Side-chain swaps in a nanobody against methylmalonyl-CoA epimerase

The target is methylmalonyl-CoA epimerase, an enzyme that interconverts two stereoisomers of methylmalonyl-CoA. The binder is a 121-residue nanobody.

Target sequence: MKLEHIGIAVKDLAASNELFASLLGRAHYKIEAVESEGVSTSFFMAGESKIELLEASRADSPIAKFIEKRGEGIHHLAFEVEDIEAEMKRLQAEGYRLLNETPKRGADNKLICFLHPKSSNGVLVELCQSIKD

Starting nanobody: QVQLVETGGGLVQPGGSLRLSCAASGFTFSDNWMGWARQVPGKGLEWVSYIGPLGTTYYQDSVKGRFTISRDNAKSTVYLQMNSLKPEDTAVYYCATEKWTSRYGLYEESWGQGTQVTVSS

Here is the predicted structure of the unmutated complex.
Amino acid sequence: MKLEHIGIAVKDLAASNELFASLLGRAHYKIEAVESEGVSTSFFMAGESKIELLEASRADSPIAKFIEKRGEGIHHLAFEVEDIEAEMKRLQAEGYRLLNETPKRGADNKLICFLHPKSSNGVLVELCQSIKD
Amino acid sequence: QVQLVETGGGLVQPGGSLRLSCAASGFTFSDNWMGWARQVPGKGLEWVSYIGPLGTTYYQDSVKGRFTISRDNAKSTVYLQMNSLKPEDTAVYYCATEKWTSRYGLYEESWGQGTQVTVSS
Repeated sequence: MKLEHIGIAVKDLAASNELFASLLGRAHYKIEAVESEGVSTSFFMAGESKIELLEASRADSPIAKFIEKRGEGIHHLAFEVEDIEAEMKRLQAEGYRLLNETPKRGADNKLICFLHPKSSNGVLVELCQSIKD
Repeated sequence: QVQLVETGGGLVQPGGSLRLSCAASGFTFSDNWMGWARQVPGKGLEWVSYIGPLGTTYYQDSVKGRFTISRDNAKSTVYLQMNSLKPEDTAVYYCATEKWTSRYGLYEESWGQGTQVTVSS
């Protein structure tokens, strides 16, 4: 598996888009909304990995609740895998606690599953698999 | 609010069995992960077992094969069947609920008051 992206919770997507465009030397290449979660995401390339800036579009969003409790900052790490169902079975057998019983559809045309952060030193870890044609 | 009420604790001899129950209210039970943790004397709180909305189960290694977690969504109740009990299983056992609402969801947990399990001759 490889690091696919880092998700960062931010209060103001437009302001943070400018900040990260300057920091990374290139603008975001896409914005995608996940309306069911009230999240807007800006995508940046950082080498072969991505930076995803996550803004709450409404007050009941999980991102708004995250920021309320912890402030702006790193929300999760995501690792790309070739076969998410196989990796989920392996990790369960090794004693990792998964937050999803089956893969879910995420942003950026991915299947996803989260690990419980207590299985990973308090870090929310995502597994992701690109959905192929 | 969320209310979790544990019952079924008590004193039992080594090799014996107990069944813990946790009655839940104040949330949508069928959508939540339910679990058991225990506070062993002189040690920290440790998770024992979890069960997901679709019935996926997790057990810590020390209880695998001896403990069985189950849920009855119609009664909003989670159970822990504890067999082949050992003195090291002596603890206060807490029922817990956890909600992960999305792919960006906030981790939330609530706890019961606990029930004492004592395994002694």

Residues are numbered sequentially along each chain, without an antibody numbering scheme. At the start, the binder's CDR2 lies against the target's Gln92 and a loop running through Arg97 and Glu101, while CDR3 reaches target Val34, Glu37, Pro62 and His116. All structures and outcomes here come from a prediction model, and real binding may differ. Every swap is made in the binder, on the best design so far.

Problem 1. Give a verdict on Y107H in CDR3: is predicted binding tighter, looser or the same?

Solution. The same. Binder Tyr107 rests against target His116, which the smaller histidine only grazes. Binder Arg103 meanwhile trades a hydrogen bond to the target's Arg105 backbone for polar contacts with target His5, Glu52 and Glu126, possibly offsetting the loss. Tyr107 stays.

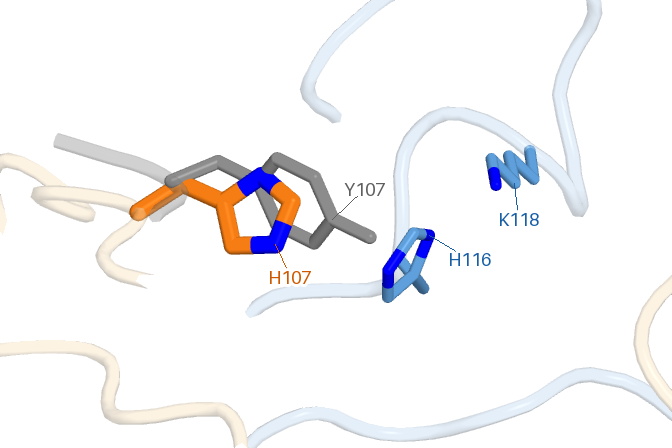
Y107H near target His116 and Lys118, with the old side chain gray, the new one orange and target residues blue. Only one of the repeated predictions is pictured each time, with dashes for its possible hydrogen bonds; a bond that most other predictions lack is treated as absent in the text.

Problem 2. True or false: G105D in CDR3 changes predicted binding very little.

Solution. True. Binder Gly105 has no steady contact, while Asp105 hydrogen-bonds through its backbone to target His75. Binder Arg103 again switches partners. The changes bring no net advantage, and the swap is dropped.

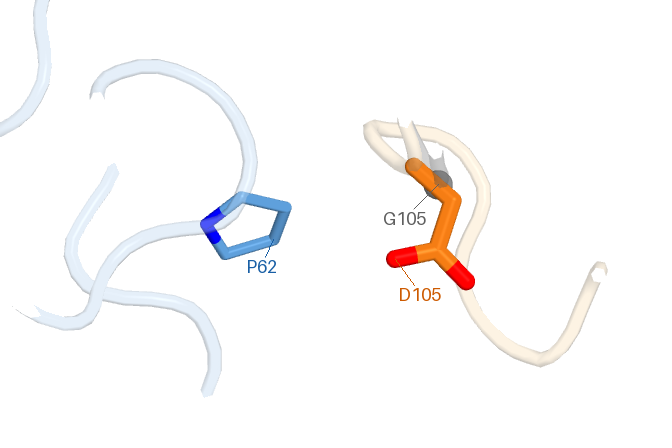
G105D beside target Pro62.

Problem 3. Up, down or flat: how does L54P in CDR2 affect predicted binding?

Solution. Down, sharply. Binder Leu54 touches target Glu101 and hydrogen-bonds to it through the backbone. With proline, the nanobody cannot be placed reliably on the target. Proline lacks a backbone NH and restricts loop shape, so it probably disrupts this hold. Leu54 stays.

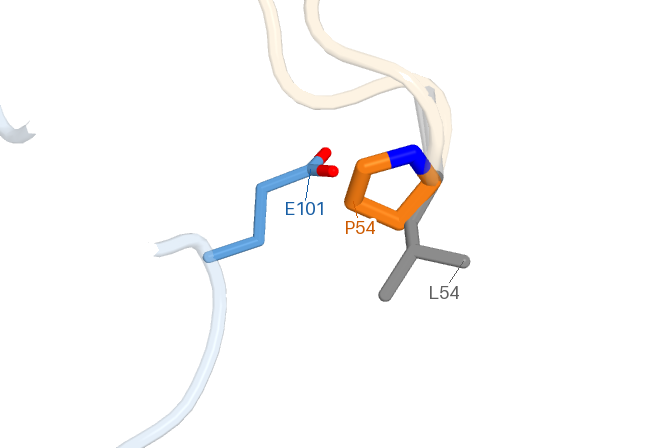
L54P near target Glu101, with the variant laid onto the earlier design's pose.

Problem 4. Does Y58W in CDR2 make modelled binding tighter, looser or the same?

Solution. Looser. Binder Tyr58 lies against target Gln92 and Arg97 and hydrogen-bonds to Gln92 and the Leu98 backbone. Tryptophan holds no lasting contact, perhaps because its larger ring fits poorly and lacks the hydroxyl. The swap is discarded.

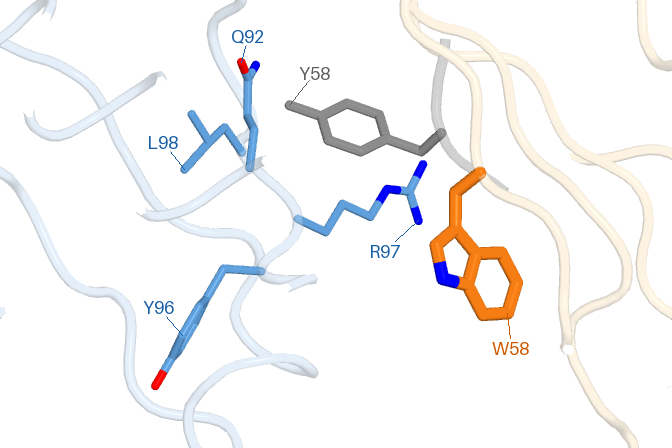
Y58W among target Gln92, Tyr96, Arg97 and Leu98.

Problem 5. True or false: E98W in CDR3 has little effect on predicted binding.

Solution. False; it improves. Binder Glu98 forms a salt bridge with target Arg97. Trp98 instead leans on that arginine and hydrogen-bonds to the target's Leu98 backbone. Binder Trp33 also gains a bond to that backbone, and framework Trp47 meets Arg97, while binder Tyr58 lets go of both target residues. Aromatic rings suit arginine's flat, charged end and may be worth more here than the salt bridge. E98W is carried forward.

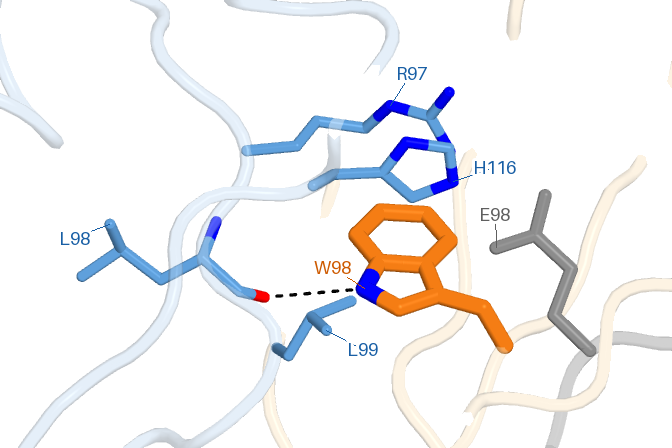
E98W with target Arg97, Leu98, Leu99 and His116.

Problem 6. With Y58F, is computed binding up, down or flat?

Solution. Flat. In the best design so far, binder Tyr58 simply rests on target Gly95, and phenylalanine does likewise. The hydroxyl appears dispensable in this arrangement. Tyr58 stays.

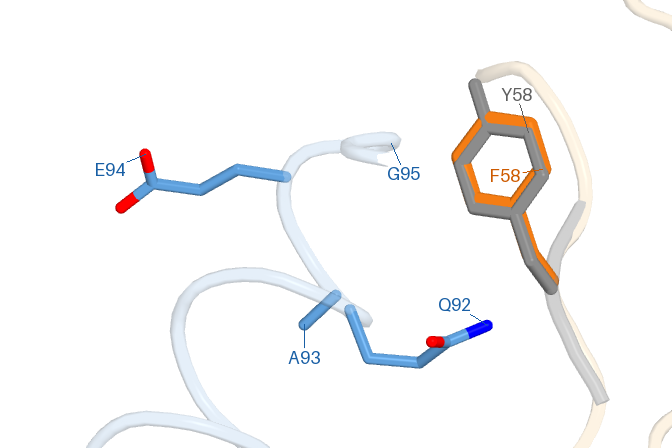
Y58F beside target Gln92, Ala93, Glu94 and Gly95.

Problem 7. Give a verdict on G105D, now alongside Trp98: is predicted binding tighter, looser or the same?

Solution. Looser. Binder Gly105 now sits loosely near target Leu99, Phe114 and Leu124, whereas Asp105 contacts target Pro62. Binder Ser102 loses Pro62, and binder Arg103 loses hydrogen bonds to target Ser36 and Glu37. A swap that was neutral earlier seems to disturb the loop in its present position, and it is dropped.

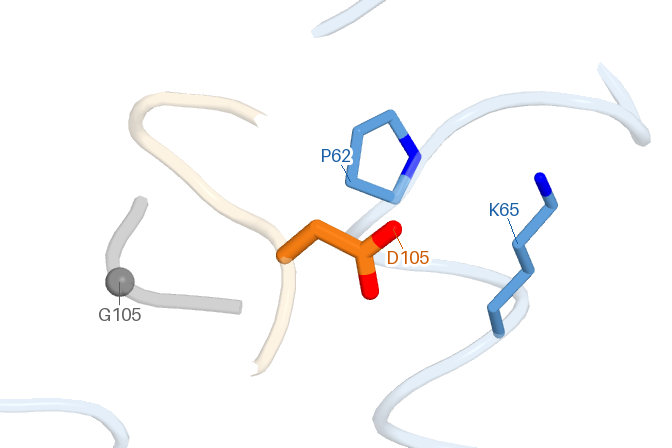
G105D near target Pro62 and Lys65, with the old binder laid onto the new pose.

Problem 8. True or false: R103I in CDR3 barely alters expected binding.

Solution. False; it improves. Binder Arg103 touches target Val34 and Glu37 and hydrogen-bonds to Ser36 and the Arg105 backbone. Ile103 gives up those bonds but keeps its own backbone bond to Glu37, nestling against Glu37 and target Gly106. A compact, less flexible side chain may fit at lower cost, though the contacts alone do not explain the gain. R103I is kept.

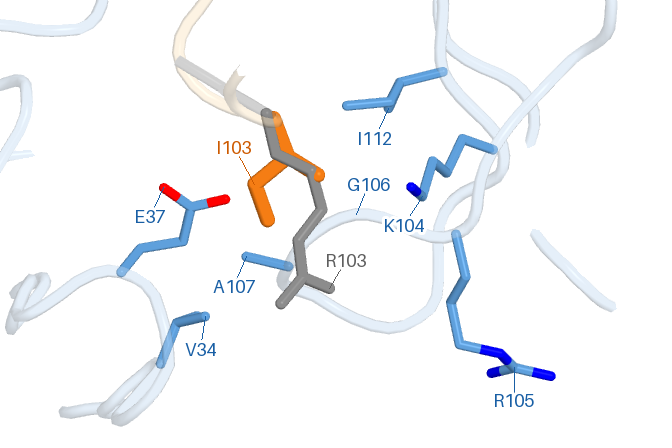
R103I among target Val34, Glu37, Arg105, Gly106 and Ile112.

Problem 9. Up, down or flat: what does W100N in CDR3 do to predicted binding?

Solution. Up. Binder Trp100 spreads over target Leu99, Asn100, Lys104 and Phe114. The asparagine touches only the first two, but adds a hydrogen bond to the target's Asn100. A well-placed polar partner apparently outweighs broad contact here. W100N joins the best design so far.

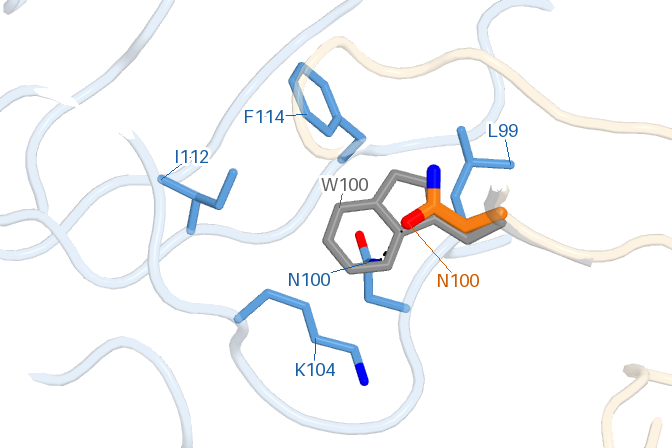
W100N with target Leu99, Asn100, Lys104 and Phe114.

Problem 10. Is modelled binding tighter, looser or the same with L54K?

Solution. The same. Like leucine, binder Lys54 touches target Glu101 and keeps the backbone hydrogen bond, and it also reaches target Thr102. No salt bridge appears, suggesting that the backbone does most of the work. Leu54 stays.

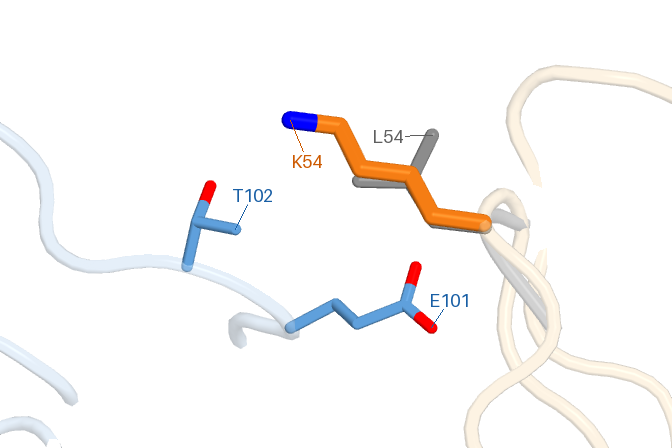
L54K beside target Glu101 and Thr102.

Problem 11. True or false: G55N in CDR2 changes predicted binding very little.

Solution. True. Binder residue 55 hydrogen-bonds to target Glu101 through its backbone either way, and the new side chain finds no partner. Asparagine can adopt many turn shapes that glycine favors, which may explain the tolerance. Gly55 stays.

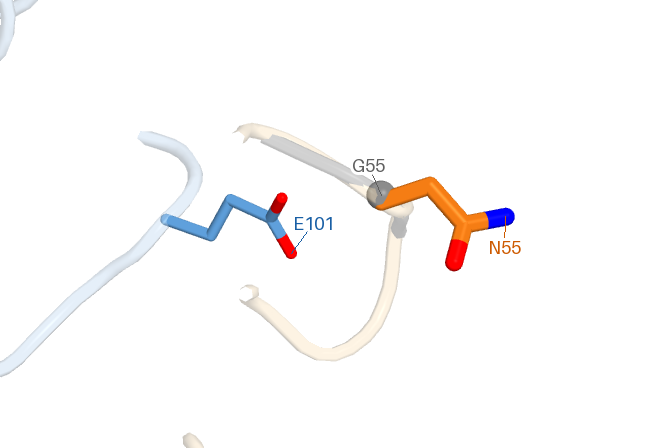
G55N beside target Glu101.

Problem 12. Does Y104R in CDR3 send computed binding up or down, or leave it flat?

Solution. Down, by a large margin. Binder Tyr104 sits among target Val34, Glu37, Val39 and Pro62. Arginine leaves them for a salt bridge with target Glu52 and a backbone bond to target His75, and the bond between the two Asn100 residues disappears. The new polar contacts seem a poor substitute for a ring in this largely hydrophobic patch. Tyr104 stays.

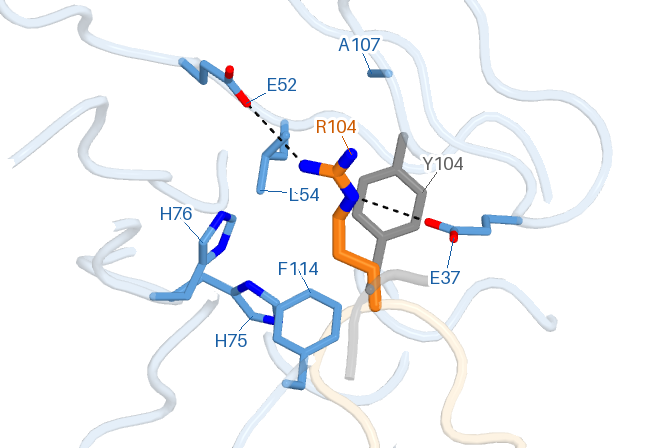
Y104R with target Glu37, Glu52, Leu54 and His75.

Problem 13. Give a verdict on L54D: is predicted binding tighter, looser or the same?

Solution. Much looser. Binder Asp54 scarcely reaches target Glu101, and the backbone bonds to it from binder positions 54 and 55 both vanish. Binder Trp33 also loses its bonds to the backbone of target Leu98 and Leu99. Since lysine is tolerated, repulsion between the two acids is the likely cause. The swap is discarded.

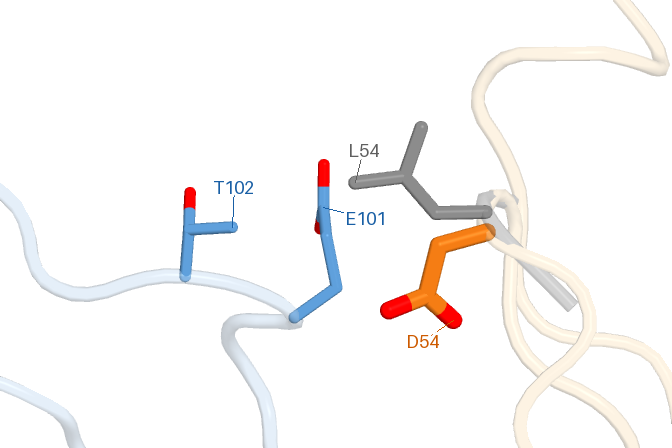
L54D near target Glu101 and Thr102.

Problem 14. True or false: G105A leaves expected binding nearly unchanged.

Solution. False; it deteriorates. Binder Ala105 presses on target Phe114 and Leu124, which glycine only brushes. However, binder Trp33 loses its bond to the target's Leu99 backbone, and the two Asn100 residues separate. Even a methyl group may shift the loop at the expense of other contacts. Gly105 stays.

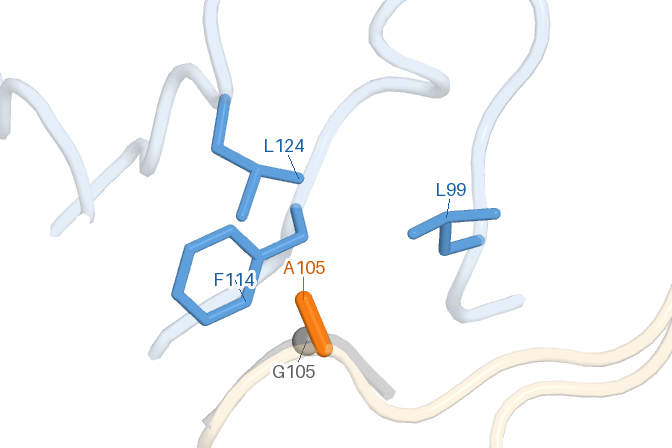
G105A among target Leu99, Phe114 and Leu124.

Problem 15. Up, down or flat: how does I103Y affect predicted binding?

Solution. Down. Binder Tyr103 keeps the backbone bond to target Glu37 and touches target Val34, but gives up isoleucine's contact with target Gly106. Binder Ser102 loses its bond to Glu37, and binder Trp33 its bond to the target's Leu99 backbone. Like arginine, tyrosine may be too large for the best fit. Ile103 stays.

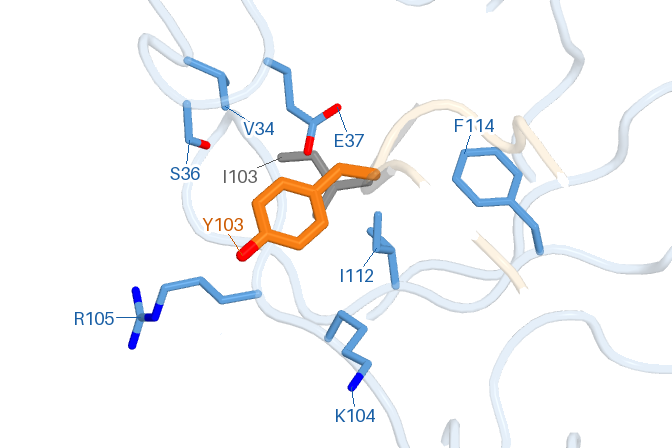
I103Y with target Val34, Ser36, Glu37 and Arg105.

The best design overall is E98W+W100N+R103I. It is predicted to bind far better than the starting nanobody, and its interface is modelled with confidence.

Final nanobody: QVQLVETGGGLVQPGGSLRLSCAASGFTFSDNWMGWARQVPGKGLEWVSYIGPLGTTYYQDSVKGRFTISRDNAKSTVYLQMNSLKPEDTAVYYCATWKNTSIYGLYEESWGQGTQVTVSS

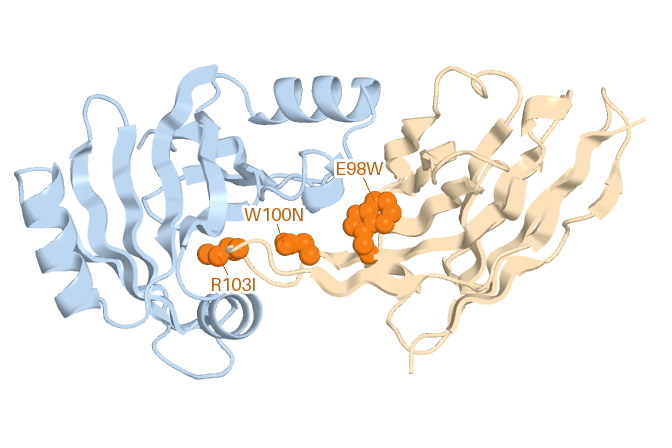
The whole final complex, with the target pale blue, the binder pale orange and the side chains that differ from the start shown as orange spheres.

The predictions favor a binder that holds the target's Arg97 to Glu101 loop. Target Arg97 suits aromatic neighbors, with tryptophan preferred to glutamate at binder position 98, and target Asn100 suits an asparagine at binder position 100. Target Glu101 is held by the backbone of binder residues 54 to 56, where position 54 accepts leucine or lysine but should avoid proline and aspartate. At binder position 58, tyrosine or phenylalanine serves in the Trp98 design, while tryptophan fares worse in the starting one.

Around target Val34, Glu37, Val39 and Pro62, the predictions favor a compact isoleucine at binder position 103 and the tyrosine ring at 104, with arginine disfavored at both and tyrosine at 103. Binder position 105 is best left as glycine, since a side chain that adds contacts there can cost hydrogen bonds elsewhere.